# Side-chain swaps in a minibinder against a ParB/Sulfiredoxin domain protein

The target was a ParB/Sulfiredoxin domain-containing protein from Burkholderiaceae.

Target sequence: MQHDTWAIELIPTERILPNEEHDETRLLEVLDNIARSGRWTAPIVLERASLAVMDGHHRLAAARRLSLPRVPCVLLDYAQVGVEARRPDYCVDGAQIIARSRARLLYPSKTTRHIFPRPLPECSIEIAALLGEREALSRLDRPTPASRTEIKGTPM

Starting binder sequence: GFTPKERADLKRADVHRTFTRIILAMADNGHLTPREAIKVLRQAKADVLAHRSKVSGEPRRQAEAVLKLIDDGIAAKQRLLQ

Structure prediction before any mutation:
């Protein structure tokens, strides 16, 4: 029996604190994937108290470029998440990541690796709904194909 | 050839161009309405104007080409609202 999944919450994009530089090529890949589906599918993972990014620096950059006021997130504590350095000249832990996030002192890209005890949840939220001109209807409606057809047949 | 700074500035212009094309494609594919696309493109325009103000030479010409692409896209979406 599958009991616990991490809840997905919409978090104001402006409150999220990056701690690693992103790669422009990877950013464009993320943007292209979003454009093809029109949906946000992978929540950004944040430390609950600080909103420091654990996973999703390129998705955060994409959200900022799309001017999304809110993004889907999962909020976790470092007590449940492992952290390793990917670079030999760095020692990283949750406290240092939070401190860098608050100070706006970014690590080089690919510096930290977070290890999660469970698979991260997925979602399917229309990008238009995250732009704030429409409600996040995919979250409020049941995820069935029939609803999509009826929405198409009842224009505003 | 271009200096490292010029290459970075050209890459930044290319990122803006690719982003603009992505937004226009989202609108053409029905993932954004014309109003939503215009909103995002106006913010993109402000970002490209800021970039243009910091560059010269070929990087500046590329930023200007991106601005034309944005303006043409906005105008096209505005016509759909009439």
């Amino acid at each position: 029996m599958q009991h616990d999944t991490w809840a997905i919450e919409l978090i104001p994009t402006e409150r999220i604190l990056p701690n690693e530089e992103h790669d422009e090529t990877r950013l464009l890949e993320v943007l292209d994937n979003i454009a093809r589906s029109g949906r946000w599918t992978a929540p950004i993972v944040l430390e609950r108290a600080s909103l420091a990014v654990m996973d999703g620096h390129h998705r955060l950059a994409a959200a900022r470029r799309l001017s999304l006021p809110r993004v889907p997130c999962v909020l976790l504590d470092y007590a449940q998440v492992g952290v390793e350095a990917r670079r030999p000249d760095y020692c990283v832990d949750g406290a240092q990541i939070i401190a860098r996030s608050r100070a706006r002192l970014l690590y080089p890209s690919k510096t930290t690796r977070h290890i999660f005890p469970r698979p991260l949840p997925e979602c399917s939220i229309e990008i238009a709904a995250l732009l704030g001109e429409r409600e996040a209807l995919s979250r409020l409606d049941r995820p069935t194909p029939a609803s999509r057809t009826e929405i198409k047949g009842t224009p505003m | 050839g271009f200096t490292p700074k010029e290459r970075a500035d050209l890459k930044r212009a290319d990122v803006h161009r690719t982003f603009t094309r992505i937004i226009l494609a989202m609108a053409d594919n029905g993932h954004l309405t014309p109003r939503e696309a215009i909103k995002v493109l106006r913010q993109a325009k402000a970002d490209v104007l800021a970039h243009r103000s910091k560059v010269s030479g070929e990087p500046r010409r590329q930023a200007e080409a991106v601005l034309k692409l944005i303006d043409d896209g906005i105008a096209a979406k505005q016509r759909l609202l009439q």

All structures and binding outcomes here were predicted from a modeled interface, not measured.

## 1. Binder position 15

The first swap changed valine 15 to glutamine in the binder's first helix, where valine lay against target Glu24 and Leu28. In this binder, the swap was predicted to boost binding greatly.

Gln15 kept both contacts and added a hydrogen bond to target Thr25. A longer, flexible side chain with a polar tip probably suited this partly polar patch. The variant became the template, the design on which further swaps were made and judged.

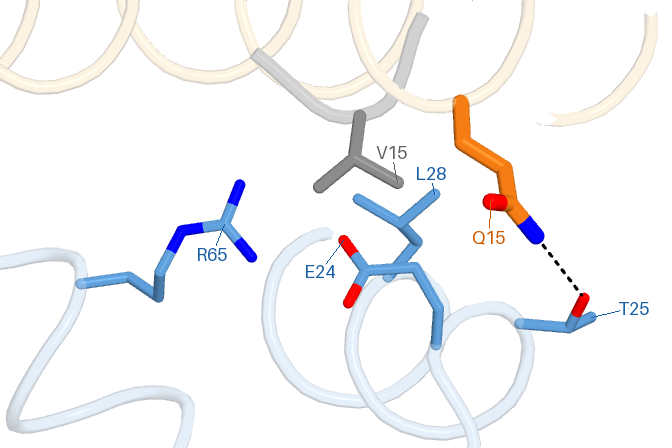
Valine 15 to glutamine, with the old side chain gray, the new one orange, and target Glu24, Thr25, Leu28 and Arg65 blue. Each close-up shows one of several predicted models, with close polar atoms joined by dashes; a bond that most other predictions lack is treated as absent in the text.

## 2. Binder positions 26 and 32

Methionine 26 to tryptophan, in the first helix, accompanied leucine 32 to tyrosine, in the following loop. Met26 had touched target Ala35 and Leu66, while Leu32 grazed target Leu131. The variant was predicted to underperform the template by far.

The binder adopted a different pose, with Trp26 against target Ile127 and Leu131. Its Tyr32 met target Leu131 and hydrogen-bonded to the Leu66 backbone. The larger rings may not have fitted the original arrangement.

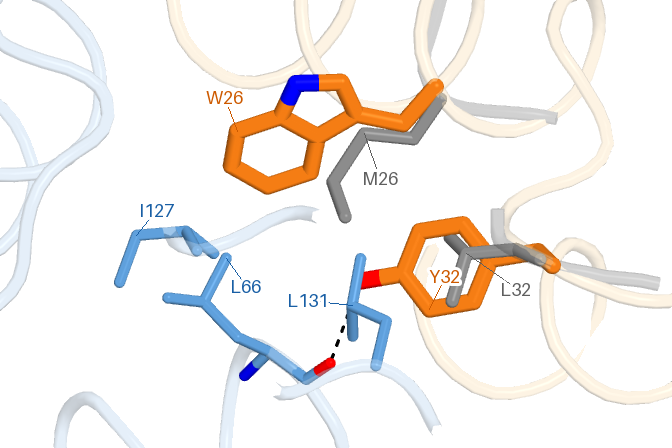
Methionine 26 to tryptophan and leucine 32 to tyrosine near target Leu66, Ile127 and Leu131, with the old binder overlaid on the new pose.

## 3. Binder positions 26 and 31

Methionine 26 to leucine was paired with histidine 31 to glutamine. Met26 had contacted target Ala35 and Leu66, and the loop residue His31 target Gly38. In the model, the pair strongly disfavored binding.

The pose shifted, and Leu26 retained only target Ala35. Gln31 kept target Gly38 and hydrogen-bonded to the Ala128 backbone. Leucine's shorter reach may have mattered, though neither swap was tested alone.

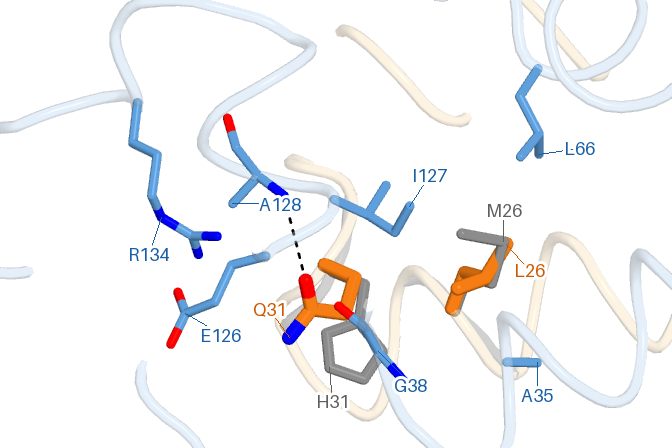
Methionine 26 to leucine and histidine 31 to glutamine, overlaid on the new pose near target Ala35, Gly38, Leu66 and Ala128.

## 4. Binder positions 15 and 31

Glutamine 15 to tyrosine came with histidine 31 to lysine. Gln15 had engaged target Glu24, Thr25 and Leu28, and His31 target Gly38. Against the template, the computed outcome was strongly negative for binding.

Tyr15 left those partners for target Arg65, while Lys31 lay along target Arg36, Ser37 and Gly38. A rigid ring perhaps fitted poorly where glutamine had sat, although the lysine could also have contributed.

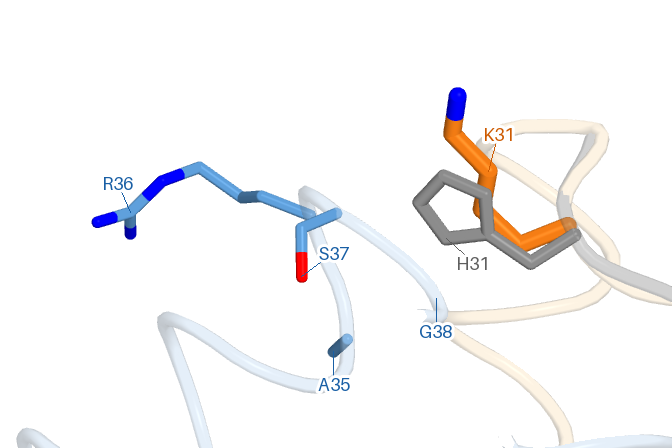
Histidine 31 to lysine, overlaid on the new pose near target Arg36, Ser37 and Gly38.

## 5. Binder position 40

Valine 40 to methionine altered a second-helix residue that rested on target Leu66. Predicted affinity fell sharply relative to the template.

Met40 still touched the same leucine, so the contacts did not explain the loss.

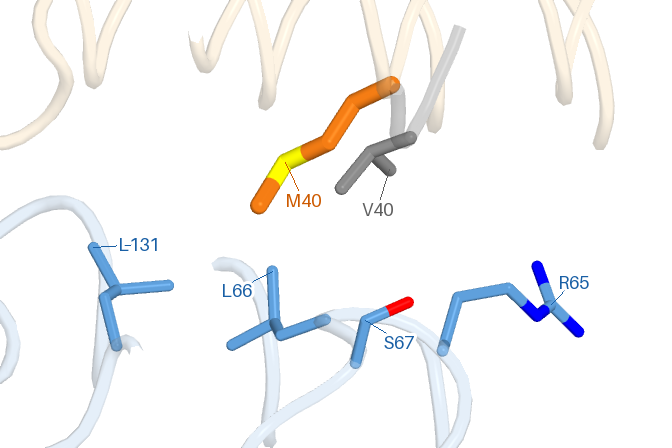
Valine 40 to methionine beside target Arg65, Leu66, Ser67 and Leu131.

## 6. Binder positions 23 and 32

Isoleucine 23 to asparagine, in the first helix, joined leucine 32 to methionine. The old residues had only brushed target Leu66 and Leu131, respectively. Together the swaps were predicted to reduce binding greatly.

No reliable pose emerged. Such light contacts hardly explained this, but asparagine favors helices poorly and may have unsettled the binder itself.

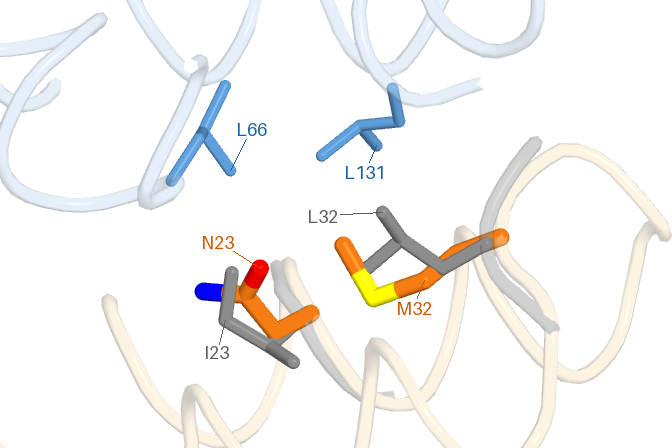
Isoleucine 23 to asparagine and leucine 32 to methionine, placed on the earlier pose near target Leu66 and Leu131.

## 7. Binder positions 12 and 19

Arginine 12 to lysine and phenylalanine 19 to serine both altered the first helix. Arg12 had formed a salt bridge with target Glu24, and Phe19 had nestled against target Leu28, Leu31 and Arg65. The modeled variant fell far short of the template.

Lys12 held no lasting contact and Ser19 kept only target Arg65, although binder Val40 gained target Leu131. Losing the salt bridge, the cover over the leucines, or both was the likely cost.

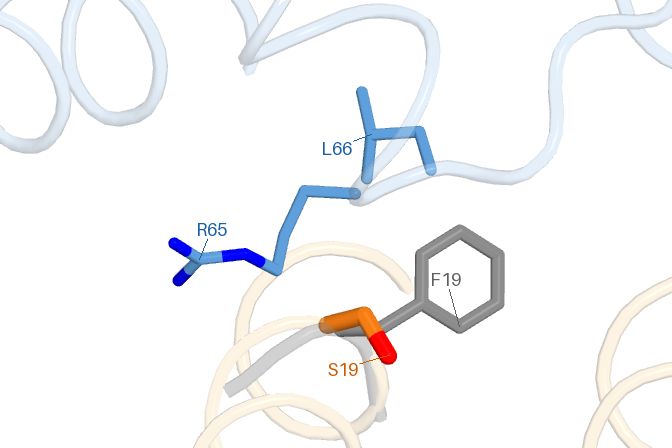
Phenylalanine 19 to serine, overlaid on the new pose near target Arg65 and Leu66.

## 8. Binder position 22

Isoleucine 22 to lysine replaced a first-helix residue seated on target Leu31 and Asp32. This swap was predicted to weigh heavily against binding.

Lys22 kept both partners, reached target Ala35 and formed a salt bridge with Asp32. Binder Glu36 and Val40 also gained target Ala128 and Leu131, respectively. The added contacts probably could not repay the cost of stripping water from a charge beside a hydrophobic surface.

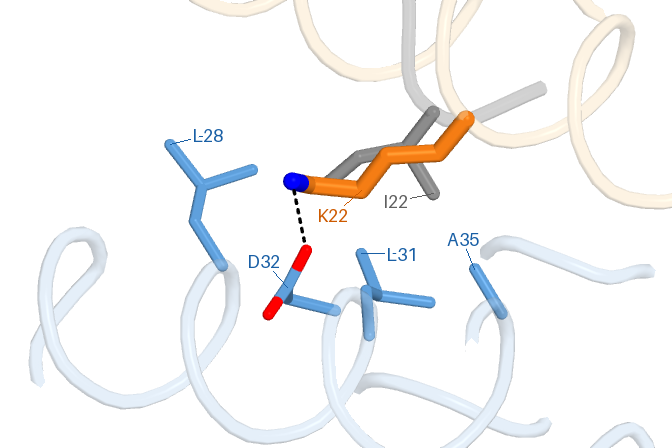
Isoleucine 22 to lysine beside target Leu28, Leu31, Asp32 and Ala35.

## 9. Binder positions 12 and 40

Arginine 12 to asparagine was combined with valine 40 to leucine. Arg12 had paired with target Glu24, and Val40 had touched target Leu66. The computed outcome was negative for binding.

Asn12 had no stable partner, whereas Leu40 stayed on target Leu66. The missing salt bridge was a plausible cause, but extra bulk at position 40 could not be excluded.

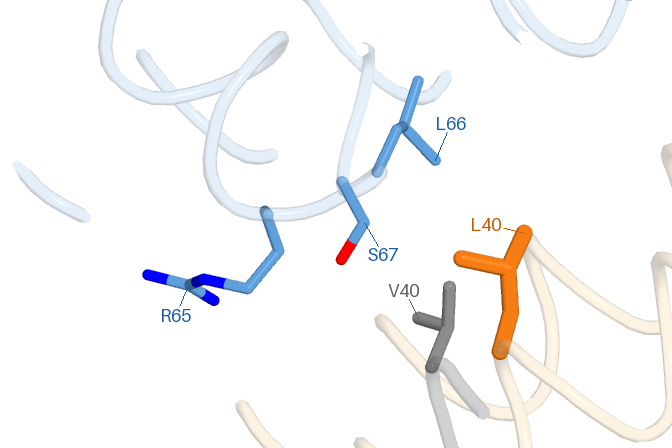
Valine 40 to leucine beside target Arg65, Leu66 and Ser67.

## 10. Binder position 19

Phenylalanine 19 to methionine exchanged the ring that spanned target Leu28, Leu31 and Arg65. Expected affinity dropped far below the template's.

Met19 kept target Leu31 and Arg65 but lost Leu28. Hydrophobic character alone was apparently insufficient without the ring's broad, rigid face.

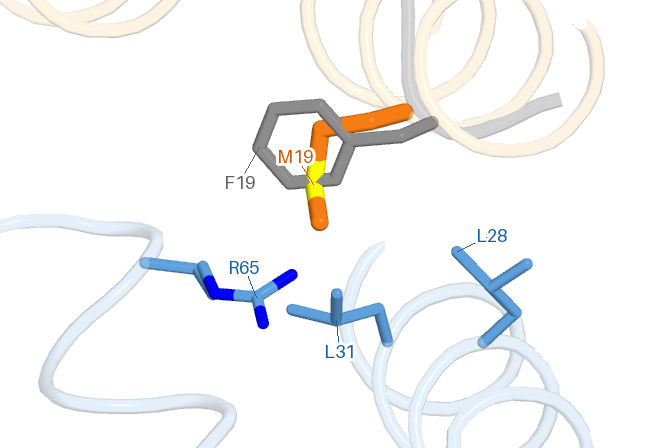
Phenylalanine 19 to methionine beside target Leu28, Leu31 and Arg65.

## 11. Binder positions 26 and 43

Methionine 26 to phenylalanine accompanied glutamine 43 to lysine. Met26 had touched target Ala35 and Leu66, while Gln43, in the second helix, had no regular partner. The swaps greatly reduced predicted binding.

Phe26 added target Ile34 and Ile127 to the old contacts, and Lys43 skimmed target Arg64 and Ser67. The contacts gave no clear explanation, though ring bulk or repulsion from that arginine was possible.

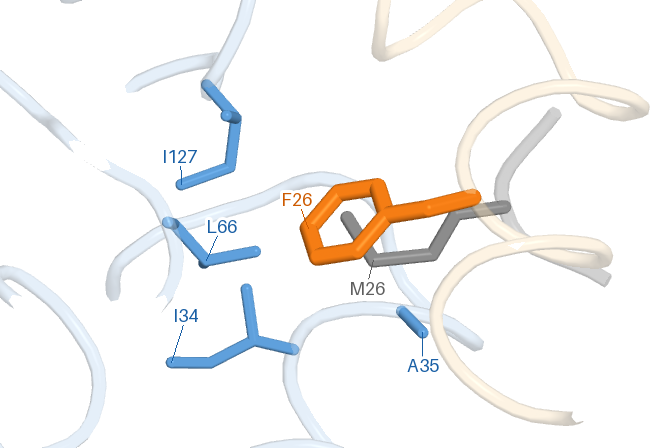
Methionine 26 to phenylalanine beside target Ile34, Ala35, Leu66 and Ile127.

## 12. Binder position 26

Methionine 26 to lysine changed the side chain lying against target Ala35 and Leu66. The variant was computed to trail the template by a wide margin.

The binder could not be placed with confidence. Lysine is long and flexible like methionine, so its charge was the likely difficulty in this nonpolar site.

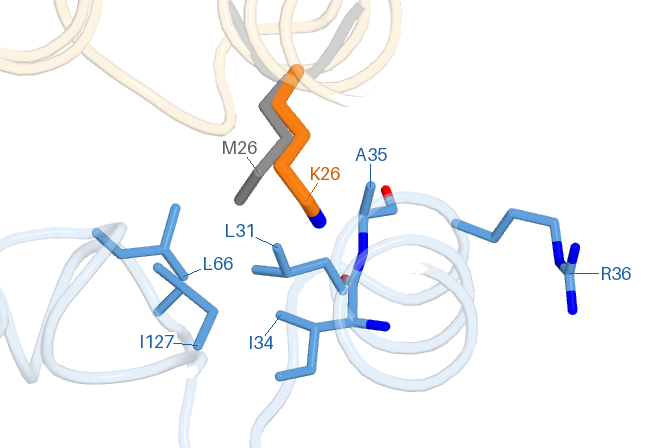
Methionine 26 to lysine, placed on the earlier pose near target Ile34, Ala35, Leu66 and Ile127.

## 13. Binder position 22

Isoleucine 22 to aspartate revisited the contact with target Leu31 and Asp32. The swap strongly disfavored modeled binding.

No dependable pose was found. Aspartate probably sacrificed hydrophobic contact while bringing a like charge close to target Asp32.

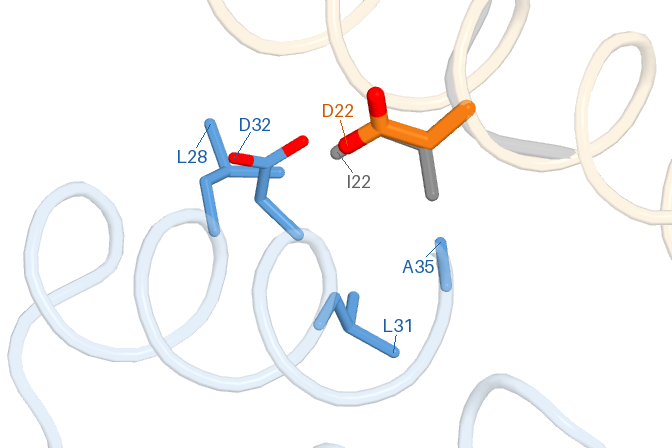
Isoleucine 22 to aspartate, placed on the earlier pose near target Leu31 and Asp32.

## 14. Binder positions 26 and 43

Methionine 26 to glutamine came with glutamine 43 to valine. Met26 had met target Ala35 and Leu66, whereas Gln43 lacked a persistent contact. The computed effect on binding was strongly negative.

The pose was again uncertain. Even a neutral polar group may have been unsuitable at position 26, though the second swap clouded that inference.

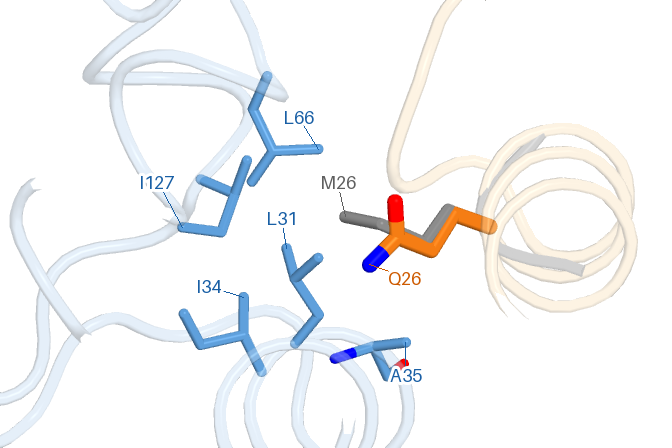
Methionine 26 to glutamine, placed on the earlier pose near target Ala35, Leu66 and Ile127.

## 15. Binder positions 22 and 31

Isoleucine 22 to leucine joined histidine 31 to asparagine. Binder Ile22 had touched target Leu31 and Asp32, and binder His31 target Gly38. Predicted affinity decreased relative to the template.

Leu22 kept both partners, but Asn31 made only glancing contacts, including target Gly38 and Ala128. A looser loop or leucine's different branching could have been responsible.

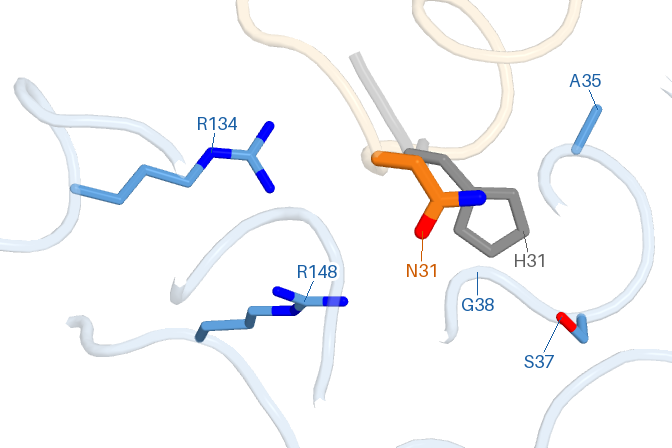
Histidine 31 to asparagine near target Ala35, Ser37, Gly38 and Arg134.

## 16. Binder positions 29 and 36

Asparagine 29 to lysine, in the first helix, was paired with glutamate 36 to histidine, in the second. Asn29 had no settled partner, and Glu36 lay against target Leu131. In this binder, the pair was predicted to boost binding.

Lys29 only grazed target Ala35 and Arg36. Binder His36 kept target Leu131, added Ser67 and hydrogen-bonded to the Leu66 backbone. Pairing with that backbone may have helped, but neither swap was isolated. Both were carried forward with Gln15 as the new template.

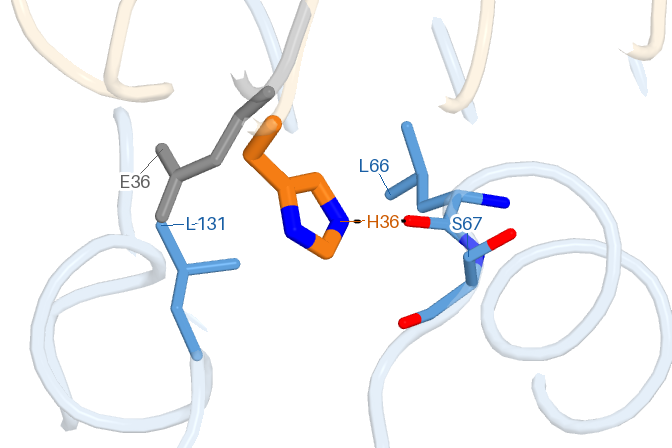
Glutamate 36 to histidine beside target Leu66, Ser67 and Leu131.

## 17. Binder position 23

Isoleucine 23 to valine shortened a residue in faint contact with target Leu66. The variant was predicted to perform much like the template, which was retained.

Val23 brushed the same leucine, while binder Phe19 lost target Leu28. Position 23 seemingly tolerated a smaller hydrophobic group, and that lost contact alone was unlikely to explain variant 10.

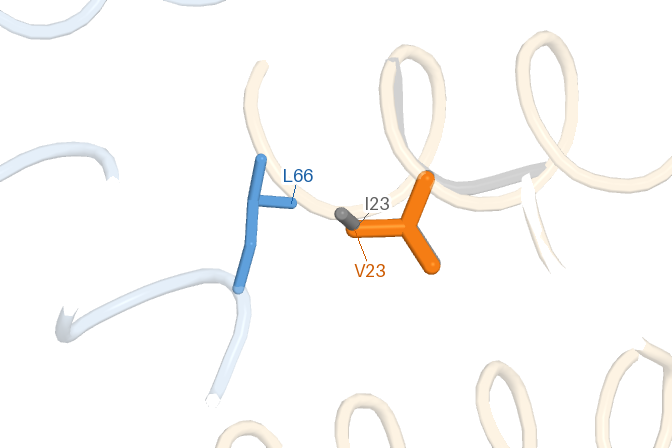
Isoleucine 23 to valine beside target Leu66.

## 18. Binder positions 15 and 31

Glutamine 15 to lysine accompanied histidine 31 to valine. In this template, Gln15 touched target Glu24 and Leu28 without the Thr25 bond. Binder His31 met target Gly38 and shared a backbone-to-backbone hydrogen bond with Ala128. The pair had a roughly neutral influence on predicted binding and was not kept.

Lys15 preserved both contacts, suggesting that reach and a polar tip mattered more than one hydrogen bond. Val31 touched target Gly38 and Ile127. Binder Met26 traded target Ile127 for Leu31 and Ile34, and binder Lys29 hydrogen-bonded to the target's Arg36 backbone, so gains perhaps balanced losses.

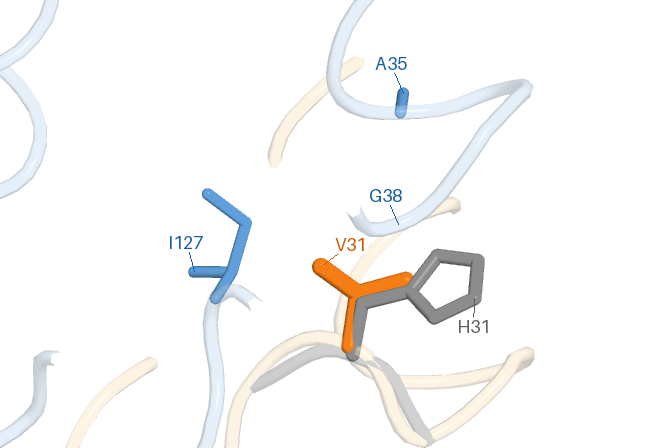
Histidine 31 to valine, overlaid on the new pose near target Ala35, Gly38 and Ile127.

## 19. Binder position 31

Histidine 31 to phenylalanine changed the loop residue that engaged target Gly38 and the Ala128 backbone. Predicted affinity approximately matched that of the template, which stayed in place.

Phe31 lay across target Ala35, Ser37 and Gly38. Broader contact may have offset the missing backbone bond.

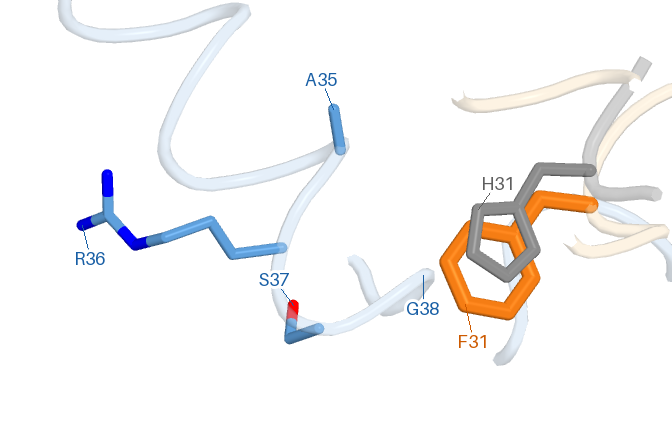
Histidine 31 to phenylalanine beside target Ala35, Arg36, Ser37 and Gly38.

## What the predictions favored

The best design overall was variant 16, carrying Gln15, Lys29 and His36. Its interface was modeled with confidence, and its predicted binding far exceeded that of the starting binder.

Final binder sequence: GFTPKERADLKRADQHRTFTRIILAMADKGHLTPRHAIKVLRQAKADVLAHRSKVSGEPRRQAEAVLKLIDDGIAAKQRLLQ

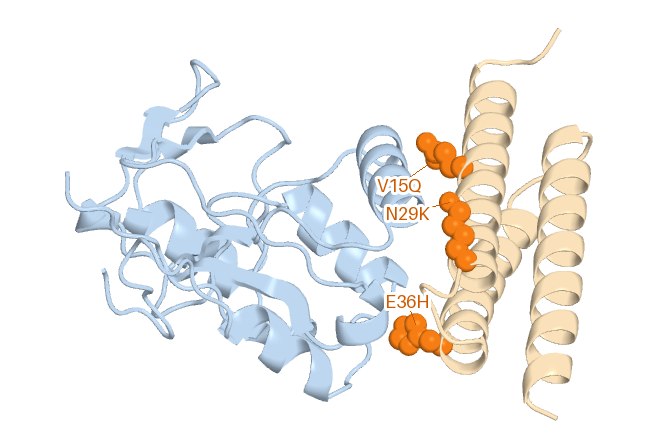
The final complex, with the target pale blue, the binder pale orange and side chains that differ from the start as orange spheres.

The predictions favored a hydrophobic stripe along the binder's first helix: an aromatic Phe19 over target Leu28, Leu31 and Arg65, a branched Ile22 against target Leu31 and Asp32, and a flexible Met26 among target Ala35, Leu66 and Ile127. Binder Thr18, never varied, also touched target Leu28. At the stripe's end, they favored Arg12 paired with target Glu24 and a long, polar-tipped residue at position 15.

On the second helix, compact Val40 suited target Leu66, and His36, introduced together with Lys29, reached that leucine's backbone. Binder position 31 was more permissive, accepting phenylalanine, or valine alongside Lys15.

The clearest swaps to avoid were charges at binder positions 22 and 26, removal of the ring at 19, and methionine at 40. Paired swaps also cast doubt on aromatic rings at 15 and 26, and on leucine or glutamine at 26. Matching shape and polarity appeared to matter more to predicted binding than simply adding contacts.